# Fitting a nanobody to the helices of FliJ

The surface covered by this nanobody is largely helical, with hydrophobic side chains set among charged ones. It belongs to the flagellar protein FliJ from Priestia. The structures and binding effects described here all come from computation, and none has been measured.

Target sequence: MTEKQKTRLEELMKQVVIERRSLSKKELKELHSLLAMEIAELEAQKKEANSDRFSLVVDIGFYKGMQKKVVKLQERKPLGQQLEDQIAFMEKAIQQMETESTQLKEKREQEQFYKQYEEKYNRDIDNVF

Starting nanobody: EVQLVESGGGLVQAGESLRLSCAASGSFYFILTMGWYRQPPGKQREGVAAIDRFDPPEYAESVKGRFAISKANAKNTVYLQMNSLRPEDTAVYYCKVRTILGDYWGQGTQVTVSS

Predicted structure:
Amino acid sequence: MTEKQKTRLEELMKQVVIERRSLSKKELKELHSLLAMEIAELEAQKKEANSDRFSLVVDIGFYKGMQKKVVKLQERKPLGQQLEDQIAFMEKAIQQMETESTQLKEKREQEQFYKQYEEKYNRDIDNVF
Amino acid sequence: EVQLVESGGGLVQAGESLRLSCAASGSFYFILTMGWYRQPPGKQREGVAAIDRFDPPEYAESVKGRFAISKANAKNTVYLQMNSLRPEDTAVYYCKVRTILGDYWGQGTQVTVSS
Repeated sequence: MTEKQKTRLEELMKQVVIERRSLSKKELKELHSLLAMEIAELEAQKKEANSDRFSLVVDIGFYKGMQKKVVKLQERKPLGQQLEDQIAFMEKAIQQMETESTQLKEKREQEQFYKQYEEKYNRDIDNVF
Repeated sequence: EVQLVESGGGLVQAGESLRLSCAASGSFYFILTMGWYRQPPGKQREGVAAIDRFDPPEYAESVKGRFAISKANAKNTVYLQMNSLRPEDTAVYYCKVRTILGDYWGQGTQVTVSS
């Protein structure tokens, strides 16, 4: 990707994530294309000897996650269906928690450590670091 | 240009805890990830933990269950909570910020764990 394309990618991501602007269909297609190009470059770098695989795995995961969000934005669901999907997700999580009630207690401390961390992380959405 | 200031390193005994901090200042970019790397004595720098805006944090296998990364957006600060420290965790710890346009590194903070 060129520097101009990378600057454009950053601009579009800021608009979606930080400014929470609704992108047009054209802008969403552009964002998806730029994300695909960046992912391909990082996947190629990951194949090189002496590459920083930890950093590349993390960055690829971020861009793929963003690309999935763009696809969902392109396929906007009606509000009623969004609520039904959210309820189904919560019901599944409750079923998993009930099934896991027989889990070994000795691992509970580690899971609570990461659960507190994940809850704190999920609240940090709308700024530049 | 982003400037990174690390703090919280030091000398501790095995089994103790430390909390590292990294404060970012300067020009504001869309930050993709923030993370921690370490360089053990005589070894190459390796990734420890990373956090982004969307996905759960990533950890190296050697630190899972012991270390936790978190961030305070209001302070542009990332933390690494290090519990149950082992002599193998002895290293210079570096904060890293990745943007689309490049990576920024802190100067490093020494963590030494004695048995």

Numbering runs sequentially along each chain and follows no antibody scheme. Mutations are always in the binder. Each design is built on and compared with the reference, the best design so far, which at first is the starting nanobody.

## 1. F30E

F30E leaves predicted binding about the same and is not kept. In CDR1, F30 rests against target V17, which glutamate only grazes. The pose shifts, bringing binder Y29 onto target I18 and breaking contacts with target N127 and F129. The gain may offset the losses.

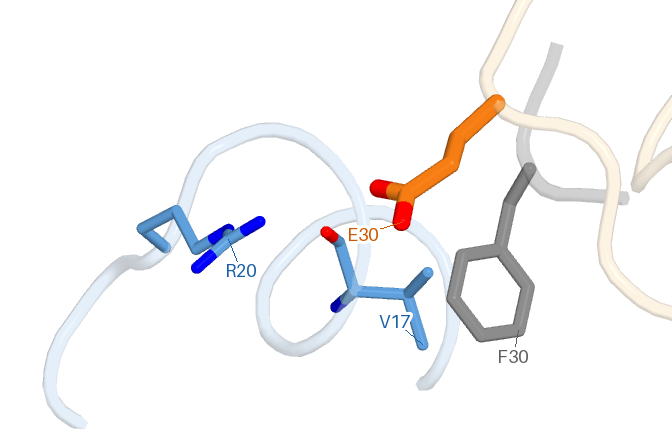
F30E near target V17 and R20, with the old side chain gray, the new one orange and target residues blue. Here and below, any dashes link polar atoms that lie close in one sampled model; a bond that most other predictions lack is treated as absent in the text.

## 2. I31R/L32G/K96E

I31R/L32G/K96E is a poorer predicted binder and is dropped. In the reference, CDR1 residues I31 and L32 lie against target F129 and F62 respectively, while K96 in CDR3 brushes target S55. The variant has no reliable pose. Removing two hydrophobic side chains could be responsible, but so could the charge reversal.

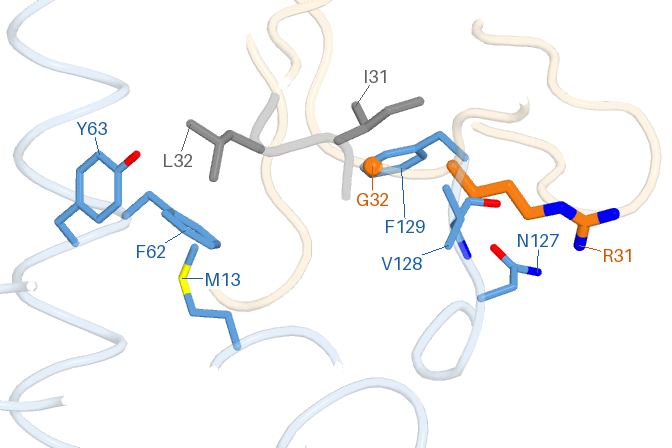
I31R and L32G overlaid on the reference pose, near target F62, Y63 and F129.

## 3. T33V

With T33V, predicted binding hardly changes, so the reference stands. Valine resembles threonine in shape, and either side chain at this CDR1 position meets target V58. The pose moves and loses contacts with target N127 and F129, with no apparent advantage from the extra hydrophobicity.

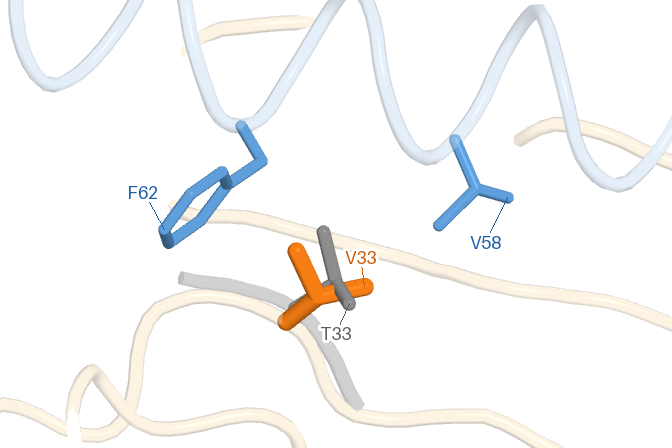
T33V beside target V58 and F62.

## 4. D52E/D55E/P57H

The CDR2 mutations D52E/D55E/P57H give a comparable predicted binder and are not adopted. Both aspartates make only glancing contacts. The longer E52 reaches target V58, and E55 lies against target G61 and forms a salt bridge with target K68. Neither residue at 57 makes steady contact. The shifted pose again loses contacts with target N127 and F129, perhaps cancelling the gains.

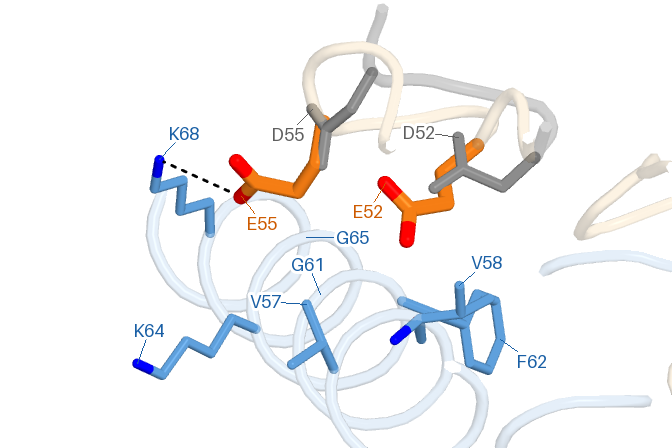
D52E and D55E near target V58, G61 and K68.

## 5. D52Y/F54H/D55T

D52Y/F54H/D55T makes a poorer predicted binder and is discarded. These CDR2 positions originally skim the target around G61, F62 and M66. No dependable pose emerges for the variant, so the contacts cannot show which mutation is at fault.

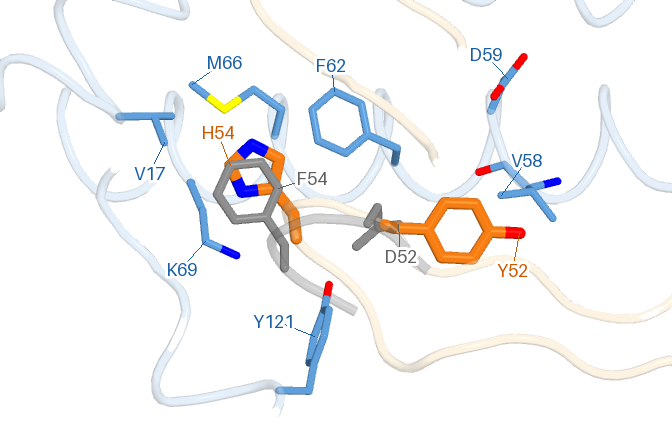
F54H and D52Y overlaid on the reference pose, near target V58, F62 and M66.

## 6. R98Q

R98Q also yields a poorer predicted binder, leaving the reference in place. R98 in CDR3 lies against target D59 and forms a salt bridge with it. Neutral glutamine cannot supply that charge pairing, which may explain why this variant has no well-defined pose.

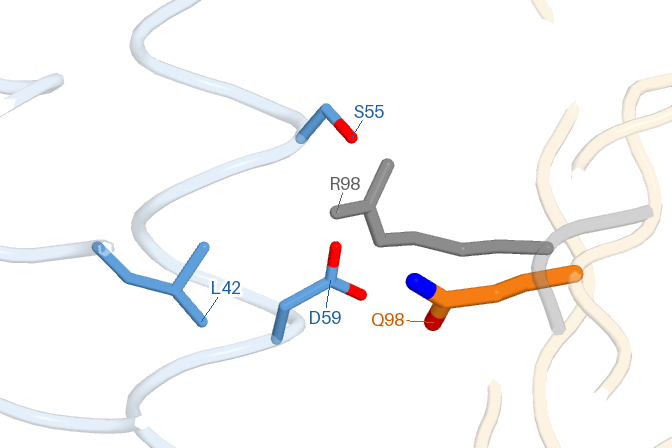
R98Q overlaid on the reference pose, near target L42, S55 and D59.

## 7. D52N

D52N is a far better predicted binder and becomes the reference. Where aspartate only grazes target F62 and F129, asparagine presses against F62 and hydrogen-bonds to the backbone of target V58. The pose adjusts: binder T33 gains a hydrogen bond to target D59, binder R53 meets F62, and binder I31 leaves F129.

Asparagine is about the size of aspartate, but it is uncharged and can donate hydrogen bonds. It probably settles more easily against a hydrophobic surface next to the acidic D59.

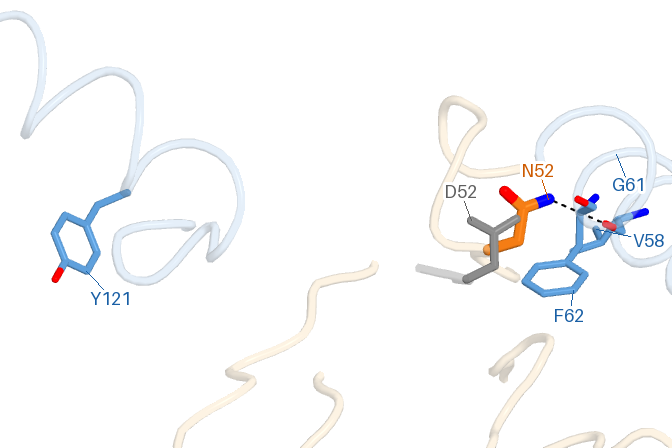
D52N with target V58, G61 and F62.

## 8. N52S/F54Y/Y59F

N52S/F54Y/Y59F is set aside as a poorer predicted binder. Serine loses the hydrogen bond to target V58. Binder F54, now seated on target F62, G65 and M66, gives way to a tyrosine lying against K64, G65 and K68. Binder F59 gains a backbone hydrogen bond to target R53, but CDR1 loses contacts with target M13, K14 and Y63. The combination seems to pull the binder off its hydrophobic footing.

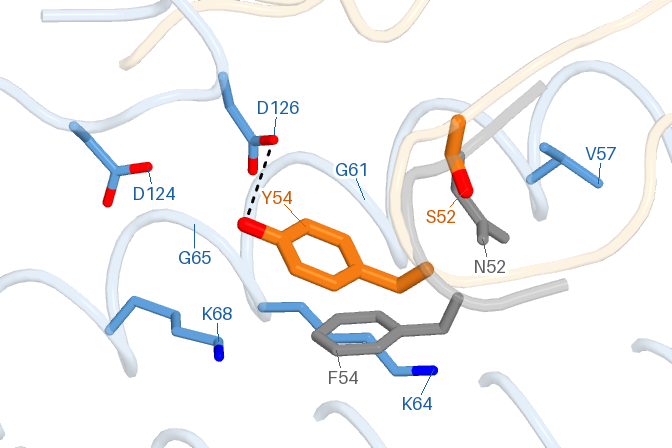
F54Y and N52S near target V57, G61, G65 and K68.

## 9. F54H

F54H alone produces a far poorer predicted binder and is not kept. Histidine still touches target F62 but loses G65 and M66, and the shifted pose gives up contacts with target K14 and G61. Glycine leaves room on a helix surface, and phenylalanine probably covers that space better than a smaller, more polar ring.

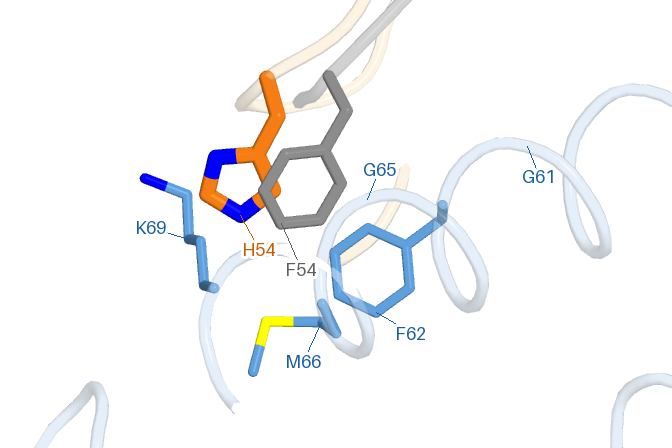
F54H facing target F62, G65 and M66.

## 10. L101F

L101F gives a better predicted binder and is carried forward with D52N. Leucine at this CDR3 position scarcely reaches target E10, whereas phenylalanine lies against target K6 and T7. Even polar residues have nonpolar carbons, and the broader ring probably benefits from covering them.

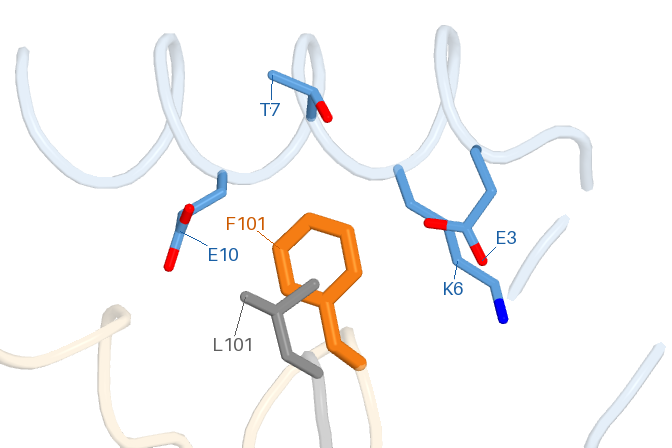
L101F near target K6, T7 and E10.

## 11. I100Q

A poorer predicted binder results from I100Q, so isoleucine stays. I100 in CDR3 nestles among target K6, L9, E10, E38 and Y63, and glutamine retains only E10. As the pose shifts, binder Y29 gains target K14, but binder F30 loses its contacts with E10 and F62. This site appears to prefer a branched hydrophobic side chain.

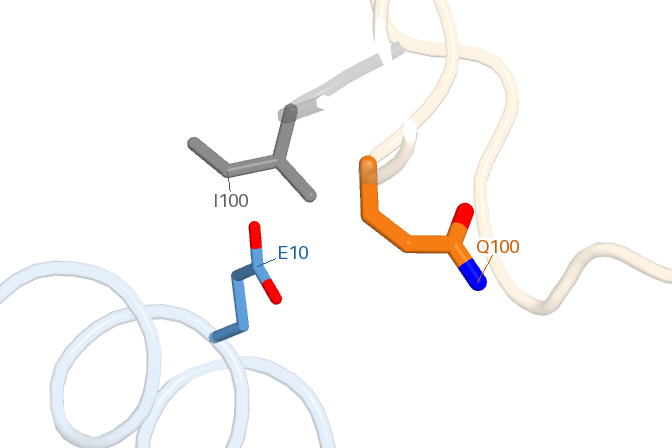
I100Q beside target E10.

## 12. Y29N/F54S/I100E

Y29N/F54S/I100E is a far poorer predicted binder and is dropped. It replaces Y29, which rests on target E10, along with the two hydrophobic residues tested in designs 9 and 11. No reliable pose remains. Lost packing and a new negative charge near target E10 and E38 are plausible causes, though they cannot be separated.

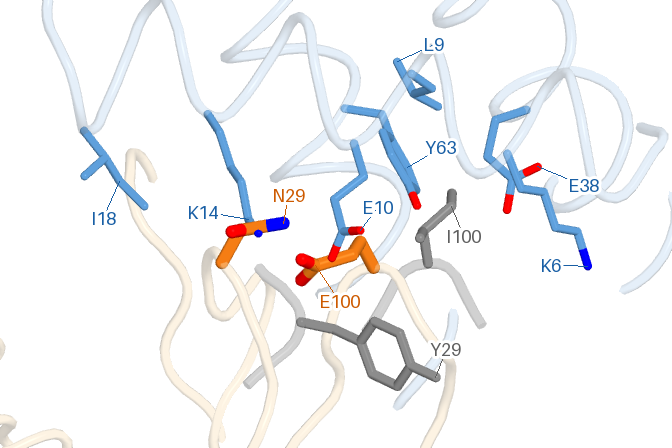
I100E and Y29N overlaid on the reference pose, near target L9, E10, K14 and E38.

## 13. I100V

Predicted binding holds steady with I100V, and the reference is unchanged. Valine keeps target K6, L9 and E10 but no longer reaches E38 or Y63. Small gains appear elsewhere, including a salt bridge from binder R98 to target E38. Set beside I100Q, this suggests that hydrophobic character matters more here than one extra carbon.

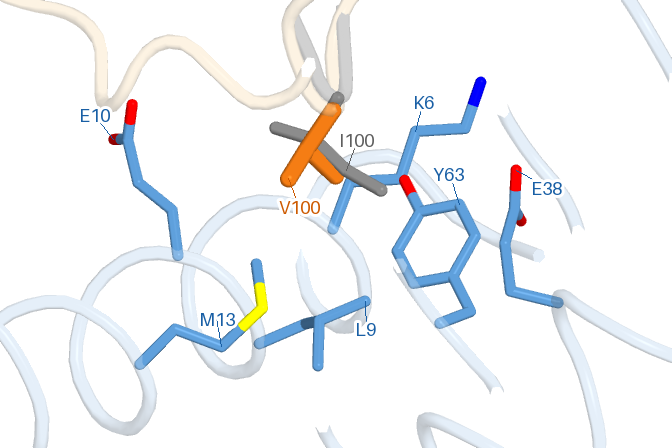
I100V among target K6, L9, E10 and Y63.

## 14. F30N/T33R/F101K

F30N/T33R/F101K is discarded as a far poorer predicted binder. F30 spans target E10, M13, K14, V17, I18 and F62, while asparagine touches only I18. R33 trades threonine's hydrogen bond to target D59 for a salt bridge, and K101 makes no steady contact. The pose shifts as well. One new charge pair apparently cannot repay so much lost packing.

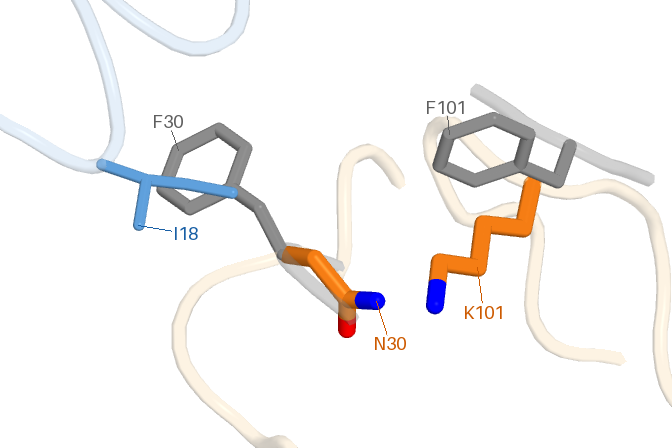
F30N and F101K, shown with target I18.

## 15. F30L/L32V/R98T

F30L/L32V/R98T is a better predicted binder, and all three mutations join the reference. L30 loses target F62 but keeps M13, K14, V17, I18 and a backbone hydrogen bond to E10. V32, like leucine, meets target F62 and Y63. T98 touches target D59 without a salt bridge, so despite design 6, that bridge is dispensable in this setting.

Elsewhere, binder F28 gains a backbone hydrogen bond to target K14, and binder N52 and F101 add packing. Smaller side chains may let the loops sit closer, but no single mutation can take the credit.

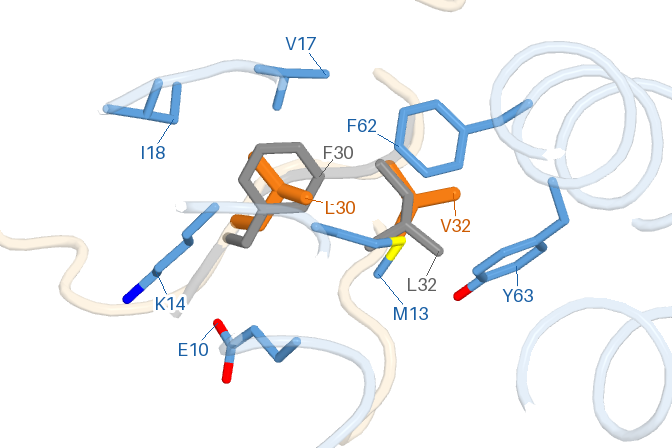
F30L and L32V against target M13, K14, V17, F62 and Y63.

## 16. N52Y

N52Y gives a far poorer predicted binder, and asparagine is retained. N52 fits against target V58 and F62 while hydrogen-bonding to the V58 backbone. With tyrosine, as in design 5, there is no dependable pose. The ring is probably too bulky to preserve that arrangement.

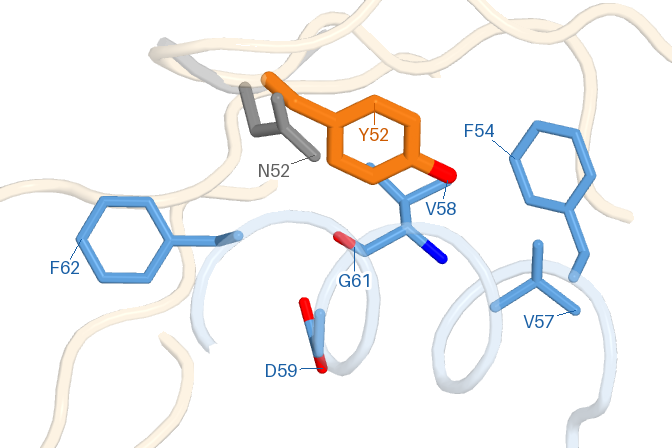
N52Y overlaid on the reference pose, near target V58, D59 and F62.

## What the target asks of a binder

The best design overall is design 15, carrying F30L/L32V/D52N/R98T/L101F. It is a far better predicted binder than the starting nanobody, and its interface is modelled with confidence.

Final sequence: EVQLVESGGGLVQAGESLRLSCAASGSFYLIVTMGWYRQPPGKQREGVAAINRFDPPEYAESVKGRFAISKANAKNTVYLQMNSLRPEDTAVYYCKVTTIFGDYWGQGTQVTVSS

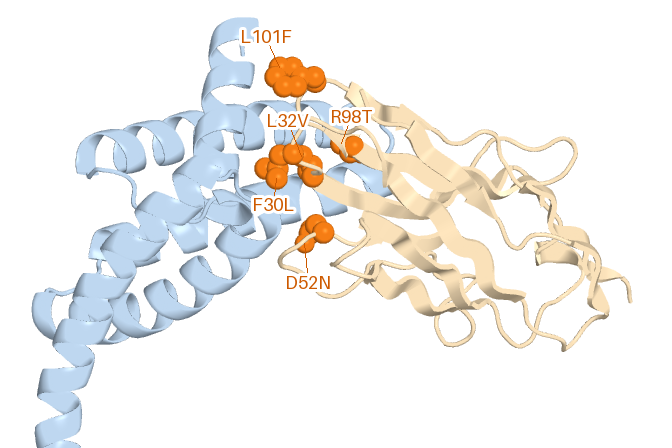
The final complex, with the target pale blue, the binder pale orange and side chains that differ from the start as orange spheres.

The predictions favor a binder that covers two helical stretches of the target, K6 to I18 and F54 to M66. On the first, they favor isoleucine or valine at binder position 100 against target L9, and phenylalanine at 101 over target K6 and T7. Leucine or phenylalanine at 30 covers target M13 to I18, although glutamate is tolerated there in the starting design.

On the second, the clearest preferences are asparagine at binder position 52, bonding to the target V58 backbone, and phenylalanine at 54, covering target F62, G65 and M66. A small hydrophobic residue at 32 meets target F62 and Y63, and threonines at 33 and 98 sit against target D59.

The predictions disfavor a bulky ring at 52, more polar replacements at 54 or 100, and giving up broad packing for a salt bridge.